# Mutating a helical minibinder against 2-phospho-L-lactate guanylyltransferase

The binder covers a patch of helices and loops, edged by a little strand, on 2-phospho-L-lactate guanylyltransferase from Fundidesulfovibrio. All structures here are computed, and every change in binding is a prediction rather than a measurement.

Target sequence: MRPDVRLLLMLRAPLEGRVKTRLARDVGDRAALALYRAMVEDVLEALDGAGARVALLVEPGAEIPLVRRWLGEGRECVAQRGAHLGERLENAFAWAFAAGCDAAAAVGSDVPCLSPGAAGLLVEGLRAGRACLGPSPDGGYWTVGFTRGNFLPEVFRDMPWSEPGLLARTLEVMAPLDPFVLPELADVDTLADLGRALGACPEGLARRTRAAARAAGLPPAAPGQVPGQ

Starting binder, 84 residues: SKSSRELWKLYQKKDPDFYERLGKRTYELLKDSNDPEAKKFKELVEKGKYEEAMEVAAETNNPEFVEAYRKAAADDLEEKRRKQ

Predicted structure:
Amino acid sequence: MRPDVRLLLMLRAPLEGRVKTRLARDVGDRAALALYRAMVEDVLEALDGAGARVALLVEPGAEIPLVRRWLGEGRECVAQRGAHLGERLENAFAWAFAAGCDAAAAVGSDVPCLSPGAAGLLVEGLRAGRACLGPSPDGGYWTVGFTRGNFLPEVFRDMPWSEPGLLARTLEVMAPLDPFVLPELADVDTLADLGRALGACPEGLARRTRAAARAAGLPPAAPGQVPGQ
Amino acid sequence: SKSSRELWKLYQKKDPDFYERLGKRTYELLKDSNDPEAKKFKELVEKGKYEEAMEVAAETNNPEFVEAYRKAAADDLEEKRRKQ
């Protein structure tokens, strides 16, 4: 019997002015919302192709009905719980293991170039009993994963959230587990990030994000080009 | 980024041949593929550029390539677990 793996997509309800506020400073609230929705949809498609079940971890939980109307009424949606990101992540894993899965990974919603191949590698690492970590170039990570037996909640406590040293500190805490380190993926917080991520992204990926950028009047131009920069 | 490359270097030292093994096995599973991404991947493996090959594999959306990559990873990780 193959281990039961759960991919936990960490997302915020897609409310104008409430998501991607740095991006919104460059492109406006409507375009930032459209881009956020597109990135979530691209990430979710990649996760759906990875060979494991996906649960949506929604903040705030009161907006779960909105998220189901958006991403599908059949989606498993769970409220994120906790006062800050570390607590919300720790509680997401606690929920997943209580729900009976053998392994789980939290995945960020702002990595539009995530592919089924990268998500599949994450799933196979977890099925082989490995803790997993996927780095981002900004000094954080796009995914972190554990089995029930190697779950290390200390990785979410007293961390330098939103700082460049997060990845290095996380690895120090995880080192005794000898984590399976996945390929780097760029996350998107600013217009410059978006341009770099899409410029480096193979044509078959990030298709909804590319379409949303075009609809917002951002140039479809050469890779790495960022309007207004 | 620099911190991401430092992390990769650290984990490459713990299993320095992992990307080579994964790349070579995925290459075998894709030997007869004419898909452009598979061809790019195979060229990188032939040149010994395993980290770059793995980046191509991680970014693909081609179902046949994804299945080959996952199977190669599953076999390698399972074998390593059994030896420990």
């Amino acid at each position: 019997m193959r281990p039961d793996v759960r991919l936990l997509l960490m997302l915020r309800a897609p409310l104008e002015g409430r998501v991607k506020t740095r991006l919104a400073r460059d492109v406006g609230d409507r375009a930032a919302l459209a881009l956020y929705r597109a990135m979530v949809e691209d990430v979710l498609e990649a996760l759906d192709g990875a060979g494991a079940r996906v649960a949506l971890l929604v903040e705030p939980g009161a907006e779960i009905p909105l998220v189901r109307r958006w991403l599908g009424e059949g989606r498993e949606c769970v409220a994120q719980r906790g006062a800050h990101l570390g607590e919300r992540l720790e509680n997401a894993f606690a929920w997943a293991f209580a729900a009976g899965c053998d392994a789980a990974a939290a995945v960020g919603s702002d990595v539009p170039c995530l592919s089924p191949g990268a998500a599949g590698l994450l799933v196979e690492g977890l099925r082989a009993g490995r803790a997993c970590l996927g780095p981002s170039p900004d000094g954080g990570y796009w995914t972190v994963g554990f089995t029930r037996g190697n779950f290390l909640p200390e990785v979410f406590r007293d961390m330098p959230w939103s700082e460049p040293g997060l990845l290095a500190r996380t690895l120090e805490v995880m080192a005794p587990l000898d984590p399976f380190v996945l390929p780097e993926l760029a996350d998107v917080d600013t217009l410059a990030d978006l341009g770099r991520a899409l410029g480096a992204c193979p044509e078959g990926l990030a298709r909804r994000t590319r379409a949303a950028a075009r609809a917002a009047g951002l140039p479809p131009a050469a890779p790495g080009q960022v309007p207004g920069q | 980024s620099k911190s991401s490359r430092e992390l990769w270097k650290l984990y490459q030292k713990k299993d320095p041949d992992f990307y080579e093994r994964l790349g070579k096995r995925t290459y075998e599973l894709l030997k007869d593929s004419n898909d452009p991404e598979a061809k790019k991947f195979k060229e990188l493996v032939e040149k010994g550029k395993y980290e770059e090959a793995m980046e191509v594999a991680a970014e693909t959306n081609n179902p046949e390539f994804v299945e080959a990559y996952r199977k190669a990873a599953a076999d390698d990780l399972e074998e390593k677990r059994r030896k420990q």

Each design mutates the working design, the best so far, and is compared with it. Mutations are always in the binder, and the partners they contact are always in the target. The starting binder has no reliably predicted placement.

## S1→G/V66→S

S1 at the binder's N-terminus becomes glycine, and V66 in helix 5 becomes serine. Neither old residue has assignable contacts. The calculation disfavors the pair, which is dropped. The placement remains uncertain, leaving no structural explanation.

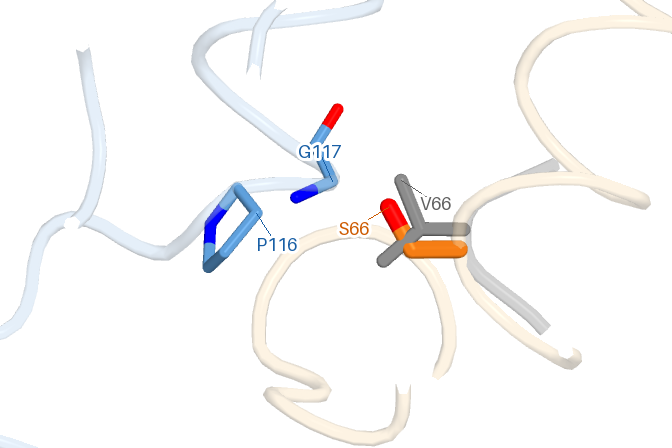
V66→S near target P116 and G117, with the old side chain gray, the new one orange and target residues blue. These views use one predicted model apiece and draw its polar contacts as dashes; the text follows the consensus of the predictions, so the two can differ.

## R70→Y/A74→Y

Tyrosines replace R70 and A74, a turn apart on helix 5 and both without known partners. This is expected to reduce affinity, so the starting sequence stays. The added aromatic surface yields no dependable binding mode.

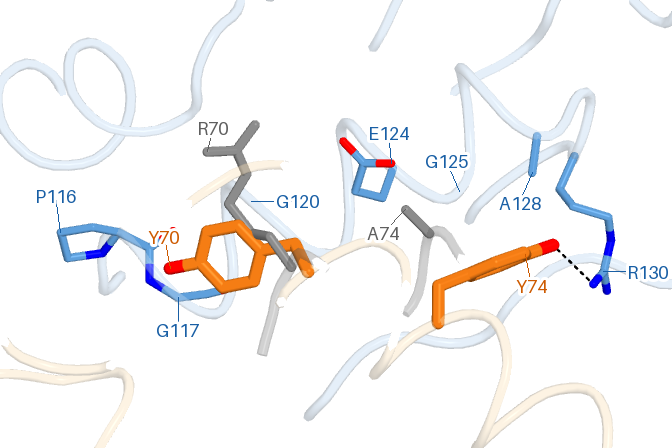
R70→Y/A74→Y with target G120, E124, A128 and R130.

## R70→N

The same arginine, its contacts still undefined, becomes a shorter, neutral asparagine. The modelled interaction gets weaker, and the mutation is set aside. Without a settled complex, the cause is unknown.

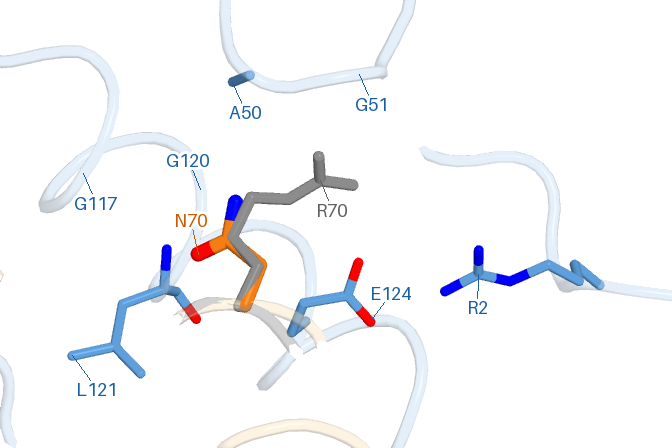
R70→N with target R2, A50, G120 and E124.

## W8→Q/L77→F

W8 in helix 1 becomes glutamine and L77 in helix 5 becomes phenylalanine, neither having established contacts. The result is expected to be a much stronger binder and becomes the working design.

A defined interface appears. Q8 lies against target P135 and E184, while F77 rests on E124, G125, A128 and F180. Glycine and alanine leave room on a helix face, which plausibly suits a flat ring, and glutamine may fit its partly polar site better than bulky tryptophan. Their separate contributions are unresolved.

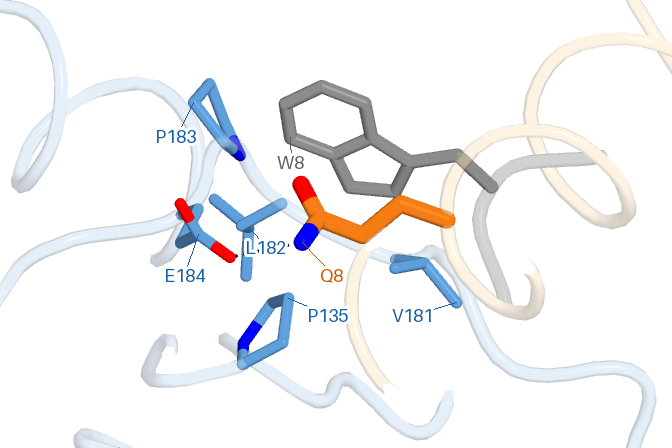
W8→Q with target P135, L182 and E184.

## F18→I/A58→R

F18 in helix 2, which leans on target F180, becomes isoleucine. A58 in helix 4, whose backbone hydrogen-bonds to target S115, becomes arginine. The calculation strongly disfavors this design, and it is discarded. The binder no longer docks convincingly. A long, charged side chain may be hard to accommodate at such a close backbone approach.

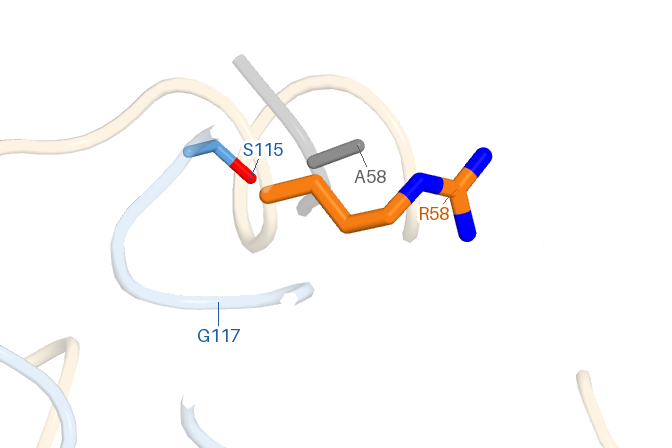
A58→R with target S115 and G117.

## Y69→R

Y69 on helix 5 covers target G117 and L121, and arginine takes its place. Predicted affinity falls sharply, so tyrosine stays. The defined placement is lost, probably because a flexible, charged side chain is a poor substitute for a ring over this nonpolar spot.

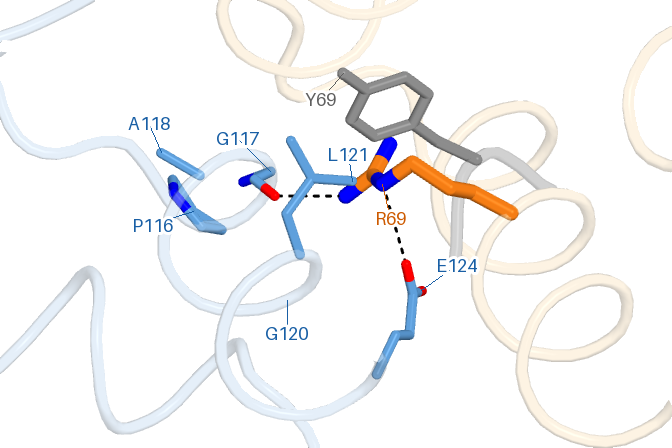
Y69→R with target G117, A118 and L121.

## F18→I

Here the phenylalanine against target F180 becomes isoleucine on its own. This is expected to reduce affinity and is not kept. I18 still touches F180, and Q8 picks up V181, while Y11 loses P179. These small shifts do not clearly explain the decline. The complex does stay defined, which implicates A58→R in the earlier loss of docking.

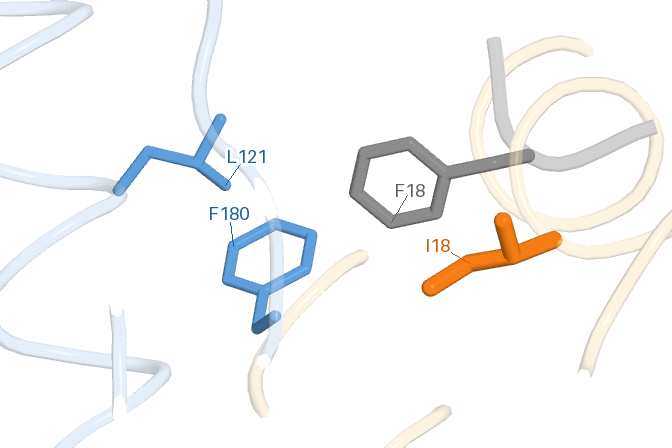
F18→I with target L121 and F180.

## Y11→Q

Y11 on helix 1, lying against target L171, P179 and V181, becomes glutamine. The modelled interaction gets stronger, and Q11 joins the working design.

The glutamine contacts F180 and V181 and hydrogen-bonds to the V181 backbone. Nearby, S1 reaches P137, S4 meets P135, and L7 trades A168 for V181. The likely advantage is an amide that can satisfy exposed main chain in this target loop.

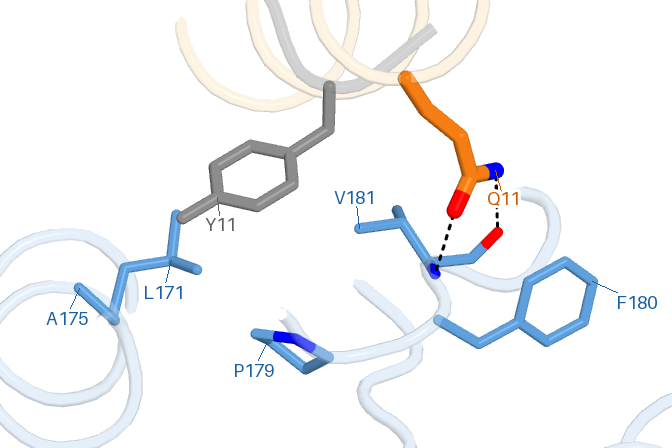
Y11→Q with target L171, P179, F180 and V181.

## A58→P/V66→T

A58, whose backbone bonds to target S115 and A118, becomes proline. V66, resting on target P116, becomes threonine. The pair is expected to make a much weaker binder and is dropped.

T66 still meets P116, but P58 loses those hydrogen bonds and only grazes G204. E59 also leaves P202, and Q11 leaves F180. Proline lacks an amide hydrogen and constrains the backbone, making it the likelier culprit, although threonine may contribute.

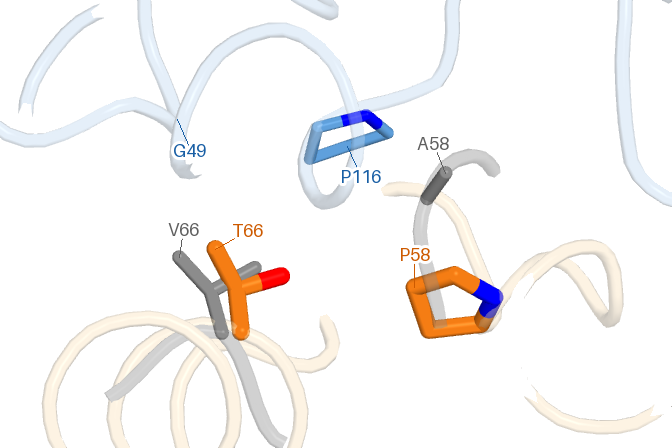
A58→P/V66→T with target G49 and P116, the old binder overlaid on the new pose.

## K14→A/A58→Y

K14 on helix 1, salt-bridged to target D178, becomes alanine, and tyrosine replaces A58 at its backbone bonds to S115 and A118. The modelled interaction gets much weaker, leaving the working design unchanged.

A14 makes no persistent contact. Y58 keeps the S115 bond and touches L121 and P183, but the A118 bond disappears, as does the backbone bond from T60 to target G117. The large ring may pry the chains apart, though its cost cannot be separated from that of the lost salt bridge.

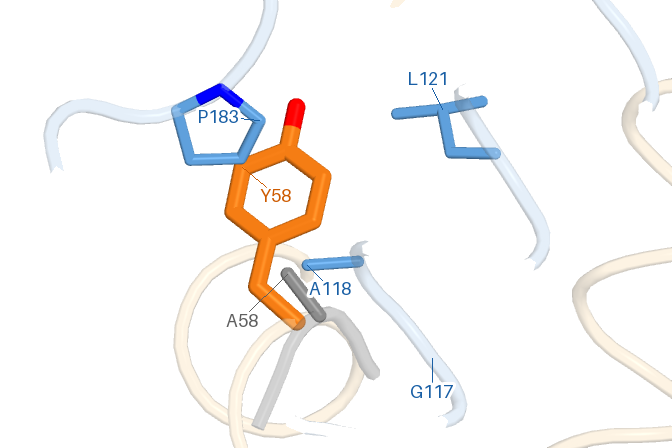
A58→Y with target G117, A118, L121 and P183.

## S1→A/F77→Q

S1, which touches target P137 and bonds through its backbone to E184, becomes alanine. F77, seated on target E124, G125, A128 and F180, becomes glutamine. These mutations are disfavored by the calculation and not retained.

The binder shifts. A1 has no lasting partner, Q77 turns to hydrogen-bond with R2 and the R127 backbone, and Q8 loses a hydrogen bond to the L182 backbone. New contacts, including a salt bridge from D15 to target R130, apparently do not compensate.

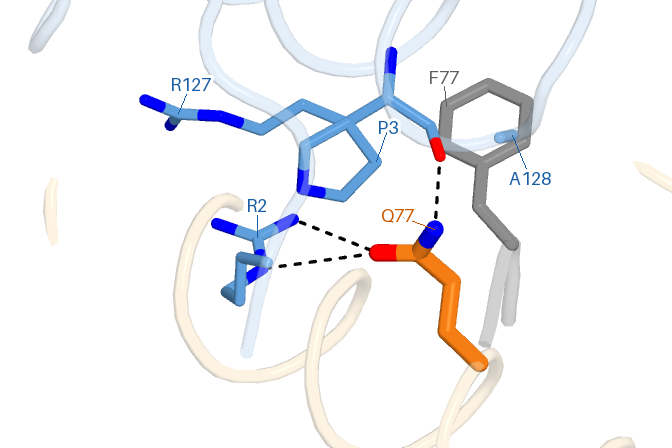
F77→Q with target R2, R127 and A128, the old binder overlaid on the new pose.

## F77→V

Valine replaces the ring that spans target E124, G125, A128 and F180. This is expected to reduce affinity greatly, so F77 remains. V77 reaches only A128. Elsewhere, K14 loses its salt bridge to D178, and R70 leaves A50 and G120. Hydrophobicity alone seems insufficient, and the site probably needs the ring's breadth and reach.

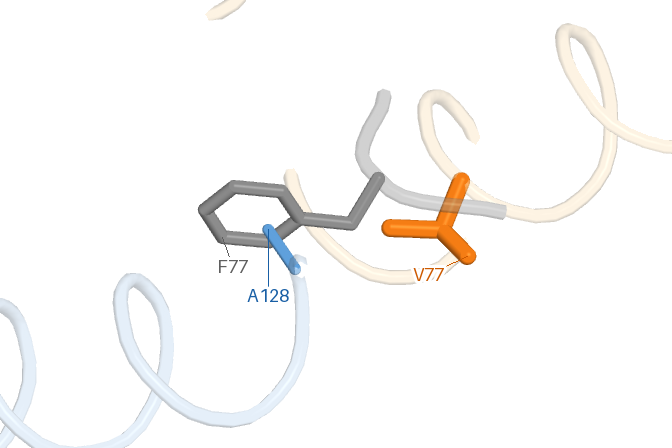
F77→V with target A128, the old binder overlaid on the new pose.

## A73→E

A73 on helix 5 sits against target E124 and becomes glutamate. The design is expected to be a far weaker binder and is discarded. No reliable complex remains. Forcing a larger, negative side chain against another carboxylate probably brings both crowding and repulsion.

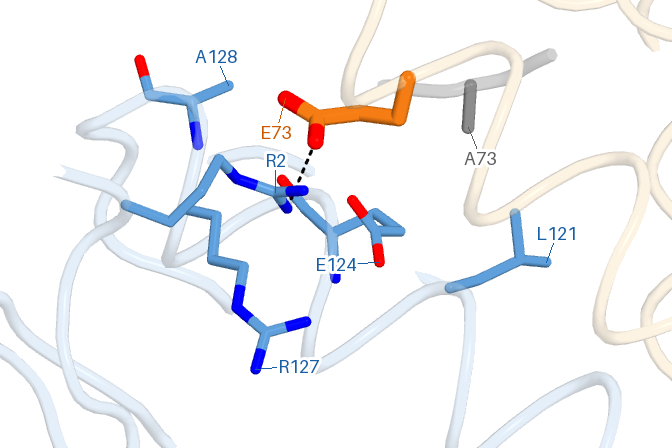
A73→E with target L121, E124 and R127.

## Q8→L/Q11→M

Q8 and Q11, hydrogen-bonded to the backbone of target L182 and V181 respectively, become leucine and methionine. The calculation strongly disfavors the exchange, and both glutamines stay.

L8 contacts P135 and V181, and M11 contacts L171, P179 and V181, much as tyrosine did. Neither can make the former hydrogen bonds, and S4 comes away from P135 and E184. Despite its nonpolar side chains, this loop appears to prefer polar partners for its backbone.

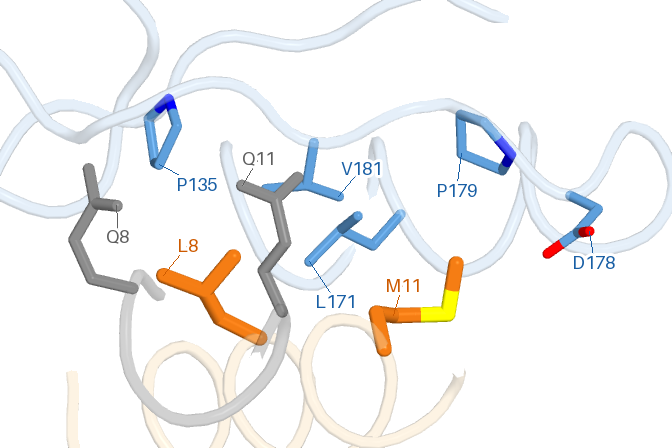
Q8→L/Q11→M with target P135, L171, P179 and V181, the old binder overlaid on the new pose.

## K2→I/F18→N

K2, near the N-terminus and without a stable partner, becomes isoleucine, while F18, against target F180, becomes asparagine. Together they are expected to enhance affinity, and both enter the working design.

I2 reaches A168, whereas N18 has no regular target contact and S1 leaves P137. The new nonpolar contact may help, but neither mutation is tested alone. The packing of F18 is evidently dispensable in this combination.

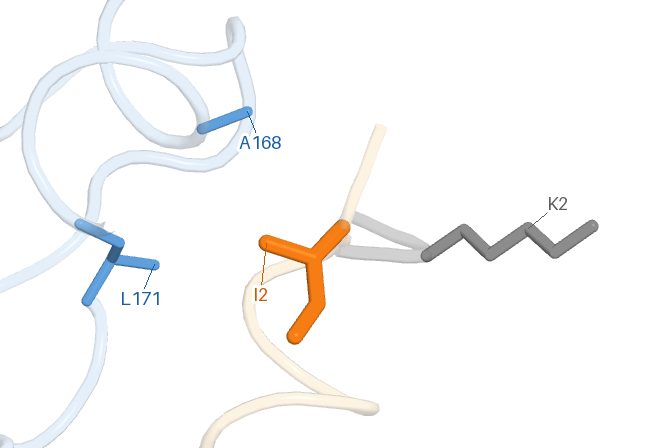
K2→I with target A168 and L171, the old binder overlaid on the new pose.

## A58→H

Histidine replaces A58, whose backbone bonds to target S115 and A118. The calculation favors it, and it is carried forward. H58 preserves those bonds and adds contact with P183, although Y69 loses G117. Its compact ring seems to gain packing without disturbing the backbone pairing, which the tyrosine design failed to do.

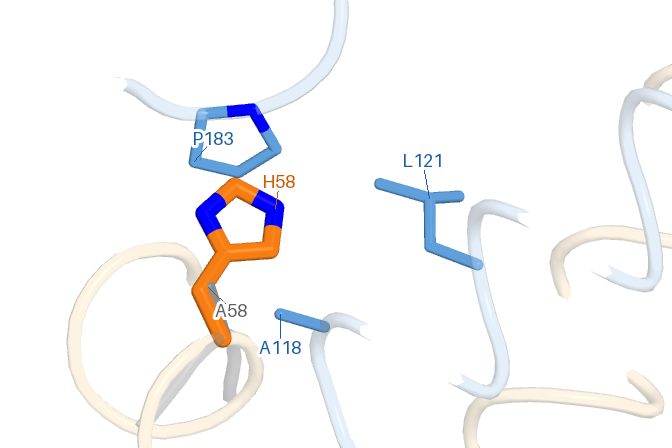
A58→H with target A118, L121 and P183.

## Q11→I/A73→V

Q11, which touches target F180 and bonds to the V181 backbone, becomes isoleucine. A73, against target E124, becomes valine. The modelled interaction gets weaker, and neither is kept.

V73 adds L121 and F77 gains R130, but I11 retains only its packing on V181. Losing the hydrogen bond is a plausible cause, consistent with tyrosine and methionine here, though valine may share the cost.

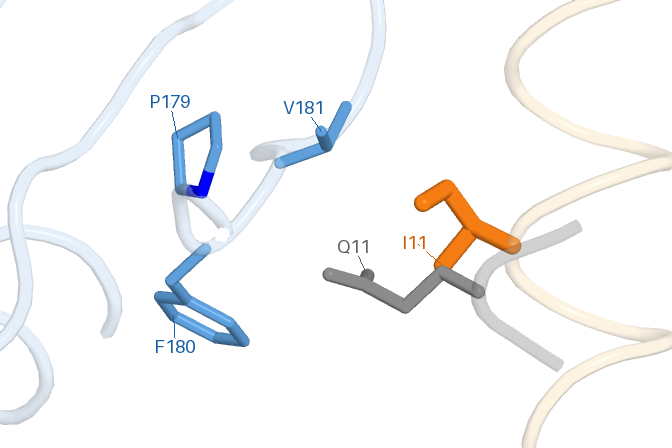
Q11→I with target P179, F180 and V181.

## The resulting design

The best design carries K2→I/W8→Q/Y11→Q/F18→N/A58→H/L77→F. It is expected to be a much stronger binder than the start, and its interface is predicted with confidence.

Final sequence: SISSRELQKLQQKKDPDNYERLGKRTYELLKDSNDPEAKKFKELVEKGKYEEAMEVAHETNNPEFVEAYRKAAADDFEEKRRKQ

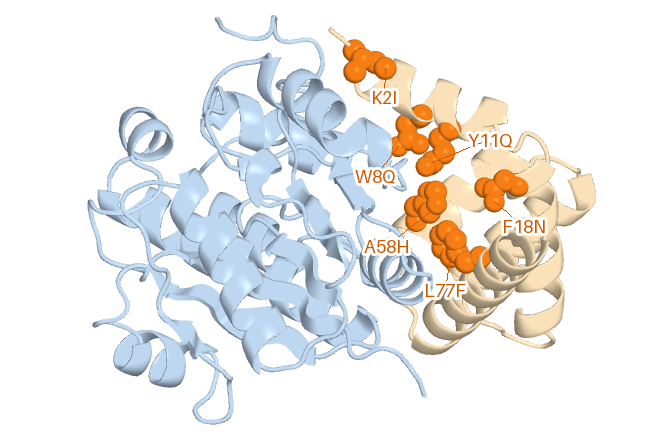
The whole final complex, with the target pale blue, the binder pale orange and side chains that differ from the start as orange spheres.

## What this target wants from a binder

Along the target loop from D178 to E184, the predictions favor polar side chains on helix 1. Q8 and Q11 bond to the backbone of L182 and V181, flanked by S4 bonding to E184 and K14 pairing with D178. Nonpolar I2 and L7 cover the adjacent target helix at L167, A168 and L171.

On the target helix from P116 to A128, they favor aromatic rings, with Y69 on L121 and F77 bridging G125, A128 and F180. Small, neutral A73 sits against E124, which forms a salt bridge with R70, and V66 rests on P116.

Between these binder helices, the predictions favor close backbone pairing, from H58 to target S115 and A118 and from T60 to G117. Histidine also reaches P183, while E59 and N61 extend the interface to P202, G204 and L205.

The calculations argue against an acid at binder position 73, arginine at 69 and a small or polar replacement for F77. With less certainty, because the mutations come in pairs, they also disfavor nonpolar replacements for Q8 and Q11, and proline, arginine or tyrosine at 58.